# Substitutions in a minibinder against a cyclic diguanosine monophosphate-binding protein

The target is a cyclic diguanosine monophosphate-binding protein from Gammaproteobacteria.

Target sequence: MVDDRRIFSRIPFVANAHVLNTEGDVYLNCRVIDVSLNGLLISRPDNWSGKLTDNFTVDLLLNEAQIVIKMQAEVAHLDANSIGFHCKLIDLDSITHLKKLVELNLADEGLLYRELSALVDMPEN

Starting binder sequence: HNRYINYGAFLDRNRRILPAIKRALRERPDDRALRRFARRYARNFLAFLTDDDTARGFDRMRRESEELQREFDELLRQ

Backbone model:
């Protein structure tokens, strides 16, 4: 049986995040649930005290911390089990890693590239 | 020292806008201004996604995107 690699993009993804603010709140090694080009979802730490719209520095750790994606993010979703962040700013050195992470691991970005290419190639008339 | 760009929000906005552009092109296939807008928009977005010089590409794309958004809103006539 030939493996259909449409599903291989779901290689187990294990990532942690460090979440900090300037007020001294530090949440290390938060488990990452999901990552997108505009944010991430983490499991909620037991001692979480942040609120909607609070701003944090979020360091997304990849490859056993050999690659760090640094962003400034705002709490956009907060429930008992998870915290969703909307990325407000991403560090310039980090953006190439995020683009690669999303392009390689999330099929939705492949559709984006195809849609954009079709518009670029659209005839003048 | 750190330079941050709003890369995620930029991409998310454009993913929401693309269906609207496609719908407008279907409704007005002979609109030259709309076709020219759609190509410029897509070209700028692809350039940002594929450009190794992300800081320079982002500044250019940000400025052009703000102008393009206003143009798109006028083409659709809110």
């Amino acid at each position: 049986m030939v493996d259909d690699r449409r599903i291989f993009s779901r290689i187990p993804f294990v990532a942690n995040a460090h979440v900090l603010n300037t007020e001294g709140d530090v949440y290390l090694n938060c488990r990452v649930i999901d990552v997108s080009l505009n944010g991430l979802l983490i499991s909620r730490p037991d001692n979480w005290s942040g609120k909607l719209t609070d701003n944090f520095t979020v360091d997304l750790l990849l490859n056993e911390a050999q690659i760090v994606i640094k962003m400034q993010a705002e709490v956009a979703h907060l429930d008992a089990n998870s915290i969703g962040f909307h990325c407000k700013l991403i560090d310039l050195d980090s953006i190439t890693h995020l683009k690669k992470l999303v392009e390689l691991n999330l099929a939705d970005e492949g559709l984006l590239y195809r849609e954009l290419s079709a518009l670029v190639d659209m005839p003048e008339n | 020292h750190n330079r941050y760009i709003n890369y995620g929000a930029f991409l998310d906005r454009n993913r929401r806008i693309l269906p609207a552009i496609k719908r407008a092109l279907r409704e007005r296939p002979d609109d030259r201004a709309l076709r020219r807008f759609a190509r410029r928009y897509a070209r700028n977005f692809l350039a940002f996604l594929t450009d190794d010089d992300t800081a320079r590409g982002f500044d250019r794309m940000r400025r052009e995107s703000e102008e393009l958004q206003r143009e798109f809103d006028e083409l659709l006539r809110q």

All structures and outcomes here come from computation, and none has been measured experimentally.

1. Variant F45D behaves as a compromised binder in the prediction. Phe45, in the binder's second helix, rests against target Leu112 and Leu116, whereas the aspartate variant cannot be placed reliably. A short, charged side chain is probably a poor partner for two leucines. The starting design remains the current lead.

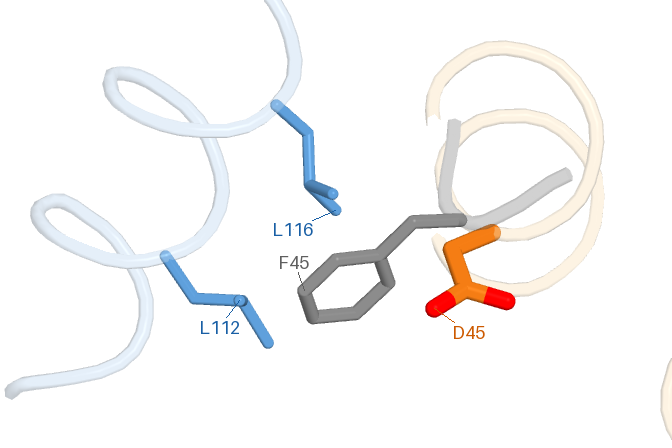
F45D beside target Leu112 and Leu116, with the old side chain gray, the new one orange and target residues blue. The close-ups each come from a single predicted structure, whose polar contacts are dashed; the text goes by what most predictions agree on, which may be fewer bonds.

2. The combination of Y7V, L11V and R39D is predicted to reduce affinity sharply. In the current lead, Tyr7 contacts target Leu37, Ile90 and Ile95, Leu11 also meets Leu37, and Arg39 touches target Val120 and forms a salt bridge with Glu124. The variant has no dependable pose. Valines may lack the reach, and aspartate could repel Glu124, but these effects cannot be separated.

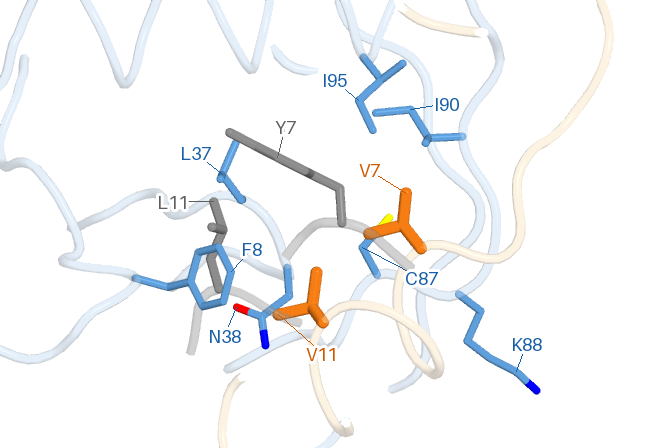
Y7V and L11V near target Leu37, Ile90 and Ile95.

3. For N6D, the predicted call is essentially unchanged binding. Either side chain on the binder's strand lies against target Leu89, which suggests that this position tolerates a negative charge. Binder Asn2 gains a hydrogen bond to target Asp91 without evident benefit. The substitution is not kept.

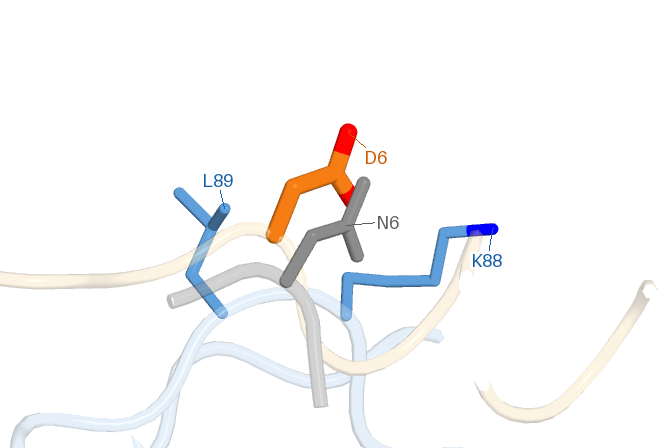
N6D beside target Lys88 and Leu89, with the old binder laid onto the new pose.

4. The affinity prediction for Y4E is an improvement over the current lead. Tyr4, on the binder's strand, spreads across target Met71, Gln72, Leu89, Ile90 and Asp91, while glutamate keeps only Leu89. Binder Asn2 gains hydrogen bonds to target Asp91 and the Asp93 backbone. A flexible, polar residue may suit this partly polar surface better than a ring, despite touching less of it. This variant becomes the current lead.

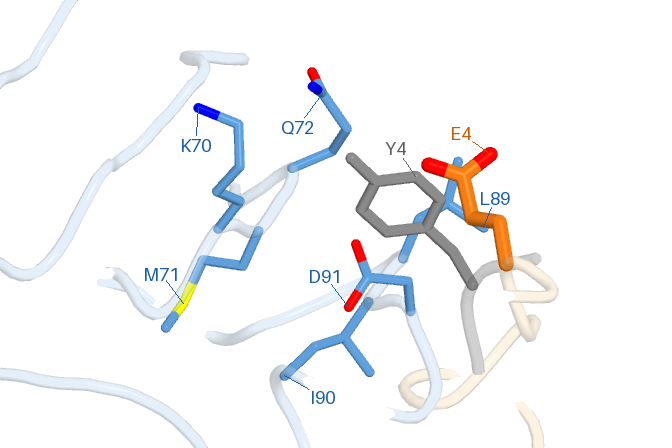
Y4E among target Met71, Gln72, Leu89, Ile90 and Asp91.

5. Modelling A38M against the target places it below the current lead. Ala38, in the binder's second helix, only grazes target Leu119 and Met122. Methionine packs against both, but other contacts disappear, including binder Ile5 with target Ile90 and binder Leu18 with target Leu116. The added bulk may shift how the binder sits, and alanine stays.

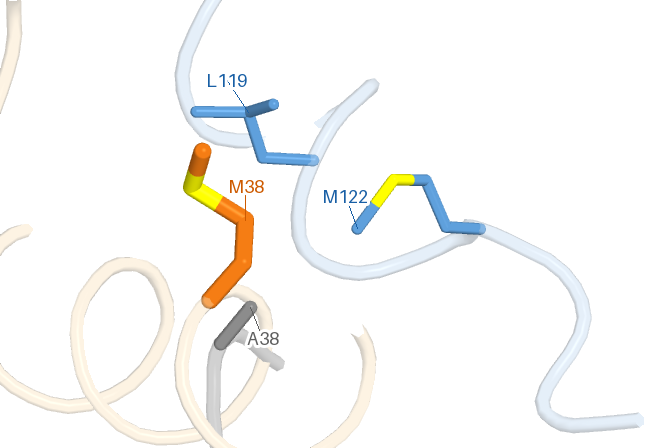
A38M beside target Leu119 and Met122.

6. R35V with L46P is expected to make the binder far inferior to the current lead. Binder Arg35 hydrogen-bonds to the backbone of target Glu124, and binder Leu46 contacts target Leu116. No credible complex emerges once they are replaced. Proline lacks a backbone amide hydrogen and may disrupt the second helix, although the valine could also contribute. Neither is kept.

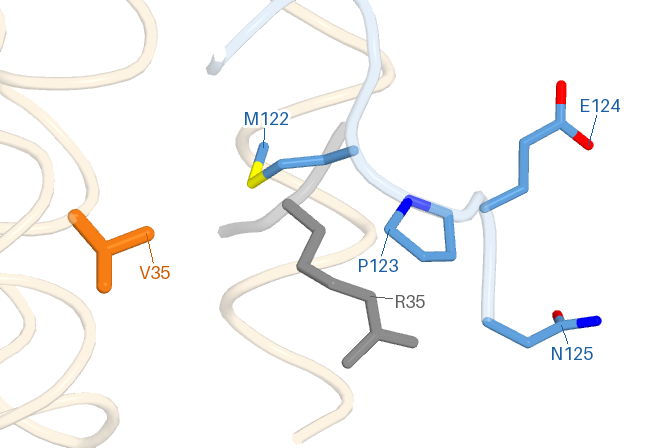
R35V near target Met122 through Asn125, with the variant laid onto the earlier design's pose.

7. The variant carrying R3Q, R43N and L46Y behaves as a severely compromised binder in the prediction. Binder Arg3 pairs its backbone with target Leu92 and packs against it, Arg43 brushes target Val120, and Leu46 meets target Leu116. The variant's placement is uncertain. Glutamine could in principle keep the backbone bond, so crowding by tyrosine is one plausible but untested cause. The lead is unchanged.

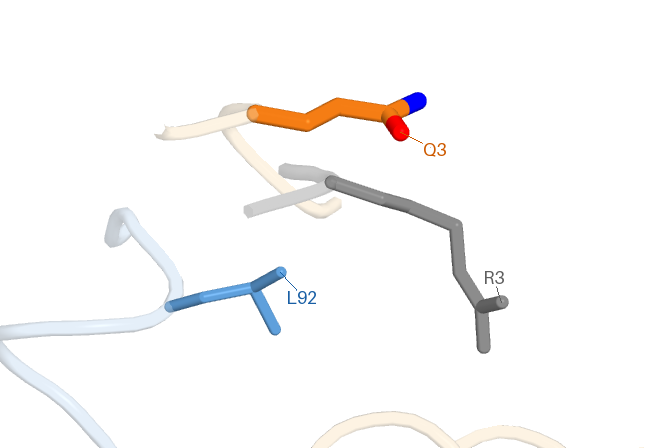
R3Q beside target Leu92.

8. I5K with D52Q, compared with the current lead, is predicted to reduce affinity. Binder Ile5 pairs its backbone with target Ile90 and packs against Ile90 and Leu92, while binder Asp52 sits in a loop without lasting target contact. There is no trustworthy pose to inspect, but putting lysine against hydrophobic residues seems the likelier problem. Both substitutions are dropped.

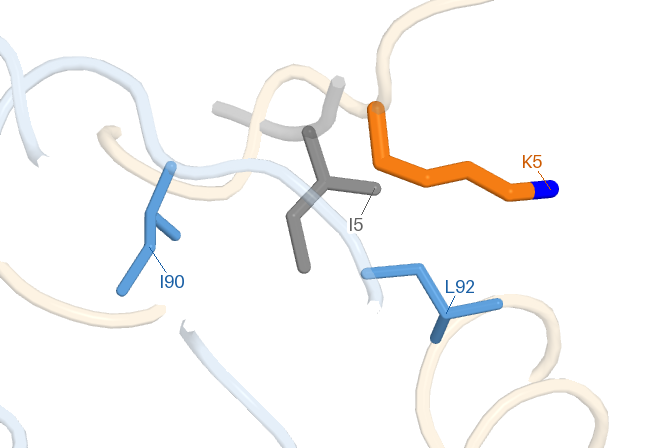
I5K beside target Ile90 and Leu92.

9. For N2P, the predicted call is no appreciable effect on binding. Asn2, in the binder's opening loop, hydrogen-bonds to target Asp91 and the Asp93 backbone, and proline gives up these contacts. The bonds therefore appear dispensable, perhaps because water can replace them so near a chain end. The lead retains asparagine.

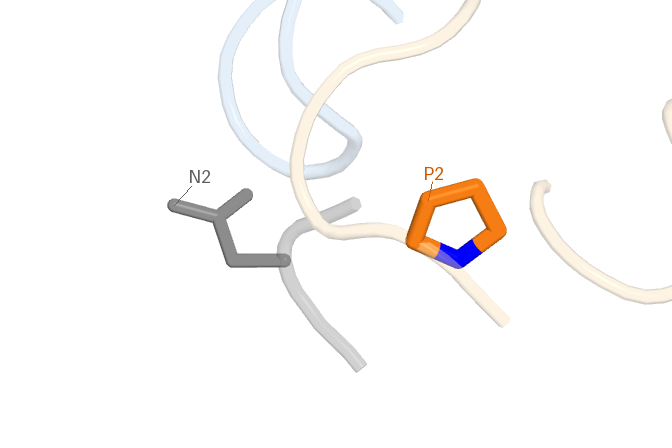
N2P with the old binder laid onto the new pose and no target residue close enough to draw.

10. The affinity prediction for E4Y with K22A is a decline from the current lead. Restored binder Tyr4 reaches target Ile90 and Asp91 as well as Leu89, while Ala22 in the first helix loses lysine's salt bridge to target Glu115. Since tyrosine has already ranked below glutamate, the value of that bridge remains unclear. Neither substitution is carried forward.

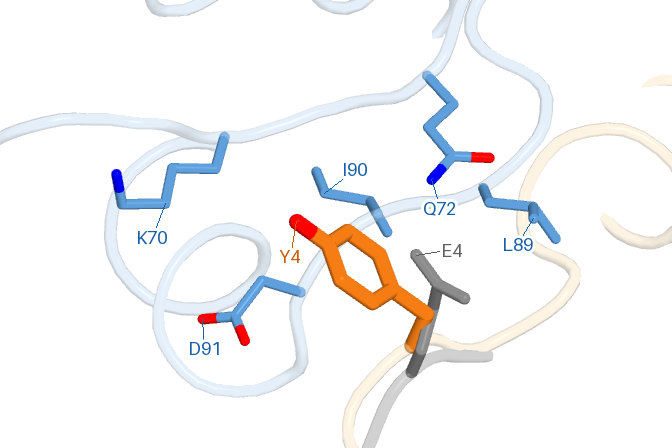
E4Y near target Gln72, Leu89, Ile90 and Asp91.

11. Modelling R15M with D30G places the variant far above the current lead. Arg15, in the binder's first helix, hydrogen-bonds to target Asn38, whereas methionine makes no persistent contact. Binder loop position 30 makes none before or after. Elsewhere, binder Ile5 gains target Ile95 while losing its packing on Ile90, and binder Thr54 meets target Lys99. These shifts do not readily explain so large a gain, and neither substitution can be credited alone. Both enter the lead.

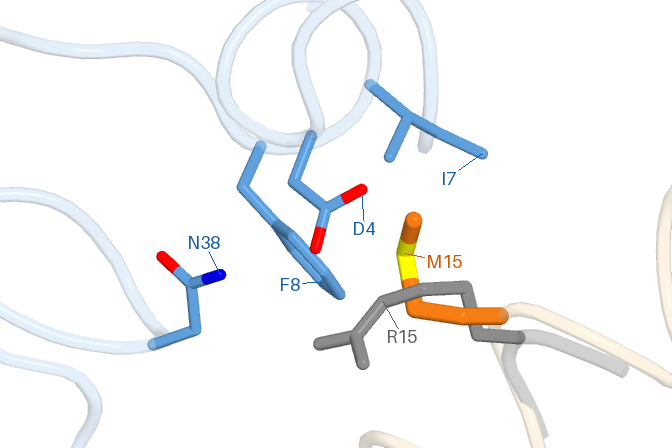
R15M near target Asp4, Ile7, Phe8 and Asn38.

12. Together, R35M, F45Y and D51M are expected to make the binder inferior to the current lead. Binder position 35 trades a hydrogen bond to the target's Pro123 backbone for packing on Met122 and Asn125. Binder Tyr45 still meets target Leu112 and Leu116, and Met51 keeps its backbone bond to target Lys99. The lost bond or a hydroxyl among leucines might be responsible. All three are discarded.

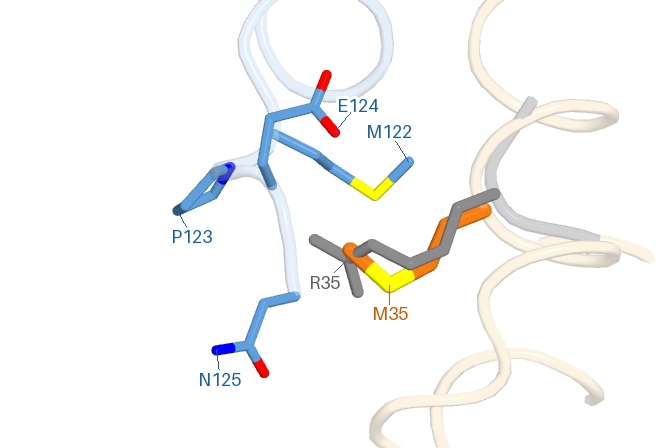
R35M near target Met122, Pro123, Glu124 and Asn125.

13. The variant carrying N2S, E4Q and A42D behaves as a much weaker binder in the prediction. Binder Ser2 loses asparagine's hydrogen bonds around target Asp91 and Asp93, and Gln4 only skims the target strand. Binder Ala42 fits against target Leu116 and Leu119, but aspartate meets Tyr113 instead. A charge facing those leucines plausibly displaces the helix, though its share is not isolated. The lead stands.

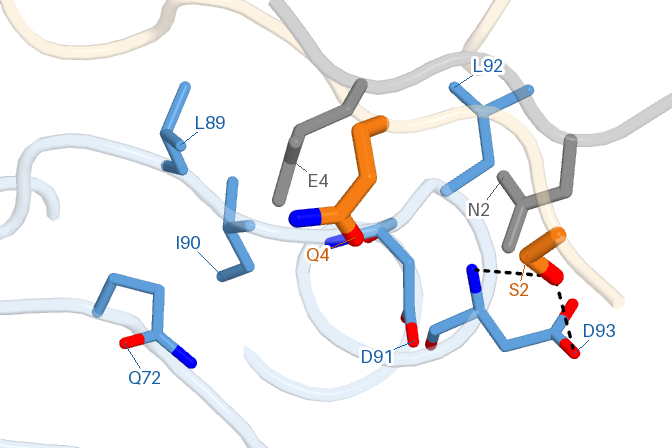
N2S and E4Q near target Gln72 and Leu89 through Asp93.

14. The combination of N2H, L18Y and F48E is predicted to reduce affinity greatly. In the current lead, Asn2 bonds to target Asp91, Leu92 and Asp93, Leu18 contacts target Leu116, and the Phe48 backbone bonds to target Lys99. The variant finds no convincing pose. Because binder position 2 tolerates proline, bulk at 18 or charge at 48 is the more likely cause. None is kept.

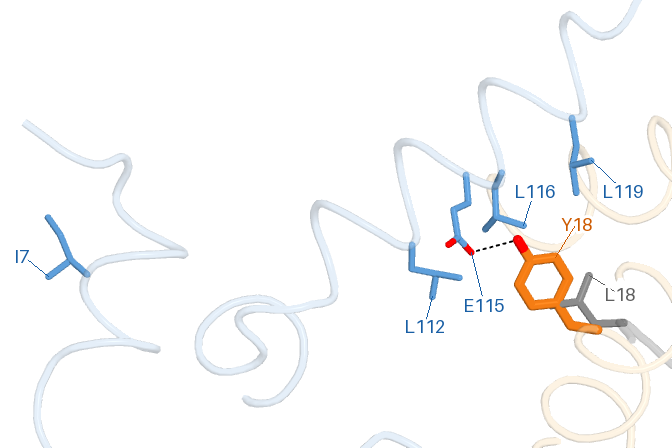
L18Y near target Leu112, Glu115, Leu116 and Leu119.

15. For L46F with L49M, the predicted call is much weaker binding. Binder position 46 expands from target Leu116 alone to Tyr113, Ser117 and Val120 as well, while position 49 leaves target Leu112 and Tyr113 for Leu37. The pair may spoil the fit between the binder and target helices, even as the ring touches more. Both leucines stay.

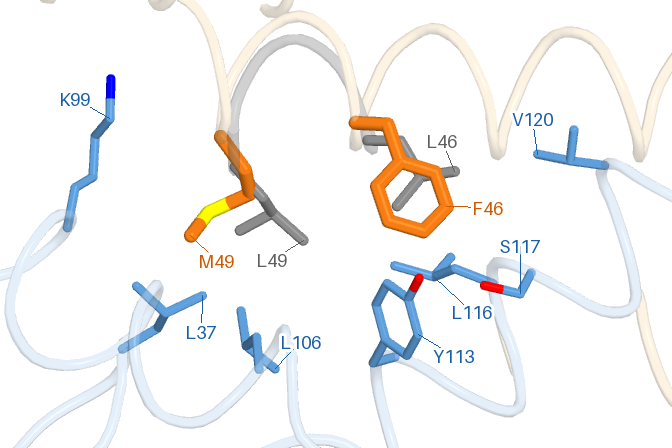
L46F and L49M among target Leu37, Tyr113, Leu116, Ser117 and Val120.

16. The affinity prediction for E4Y alone is a decline from the current lead. Tyrosine keeps glutamate's contacts with target Leu89 and Ile90 and adds Asp91, while binder Asn2 loses some of its own. That loss is a doubtful explanation, given the neutral N2P result. The preference for glutamate is consistent even though its cause is unresolved, and Glu4 stays.

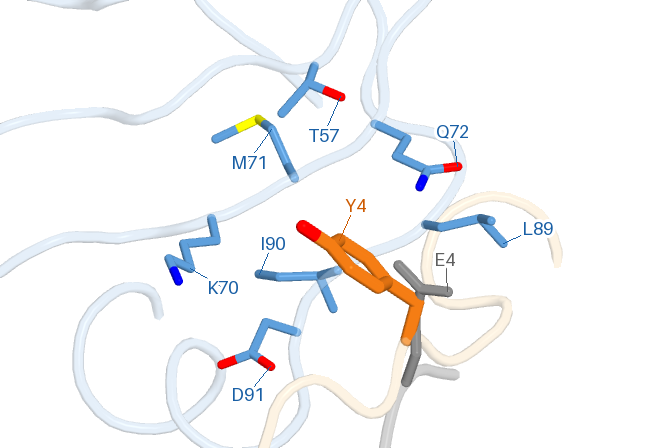
E4Y among target Lys70, Gln72, Leu89, Ile90 and Asp91.

17. Modelling I17L, I21V and G57T together places the variant above the current lead. Binder positions 17 and 21 lie in the first helix and 57 in the third, all without sustained target contact before or after. Binder Leu11 gains target Leu37 and Asp12 bonds to target His86, while other contacts, including binder Leu18 with target Leu116, lapse. The effect may be indirect, through the packing of the binder's own helices. All three are kept.

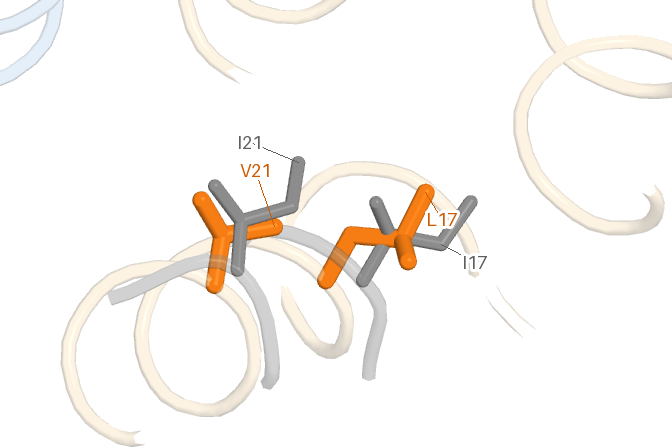
I17L and I21V, with no target residue close enough to draw.

The best design overall carries Y4E, R15M, I17L, I21V, D30G and G57T. Its complex is confidently modelled, and it is predicted to bind far better than the start.

Final binder sequence: HNREINYGAFLDRNMRLLPAVKRALRERPGDRALRRFARRYARNFLAFLTDDDTARTFDRMRRESEELQREFDELLRQ

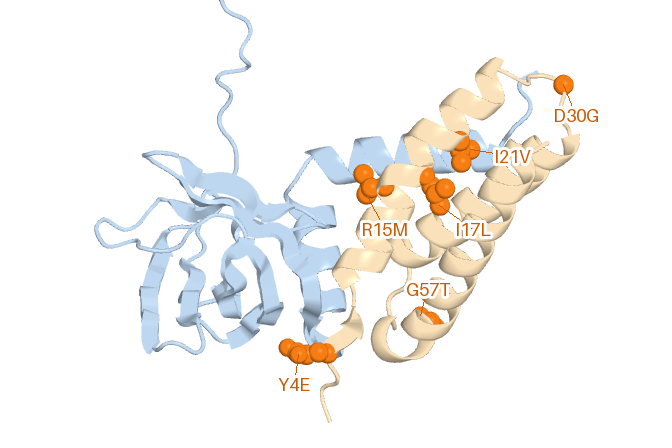
The final complex, with the target pale blue, the binder pale orange and side chains that differ from the start as orange spheres.

The predictions favor a binder that engages two regions of this target. At target Leu89 through Ile95, binder Arg3 and Ile5 supply backbone pairing, while Ile5 and Tyr7 provide hydrophobic packing. Binder position 4 does better with glutamate than tyrosine, and positions 2 and 6 tolerate some change.

Against target Leu112, Leu116 and Leu119, the predictions favor closely fitting nonpolar binder residues: small Ala38 and Ala42, aromatic Phe45, and leucines at 46 and 49. Binder Met15, favored together with Gly30, also reaches target Leu112 in the final model, and binder Lys22 pairs with target Glu115 alongside. The changes to avoid are aspartate at binder position 45 and added bulk at 38. With less certainty, because they come with other substitutions, the same holds for charge at 5, 42 or 48 and for proline or an aromatic ring at 46.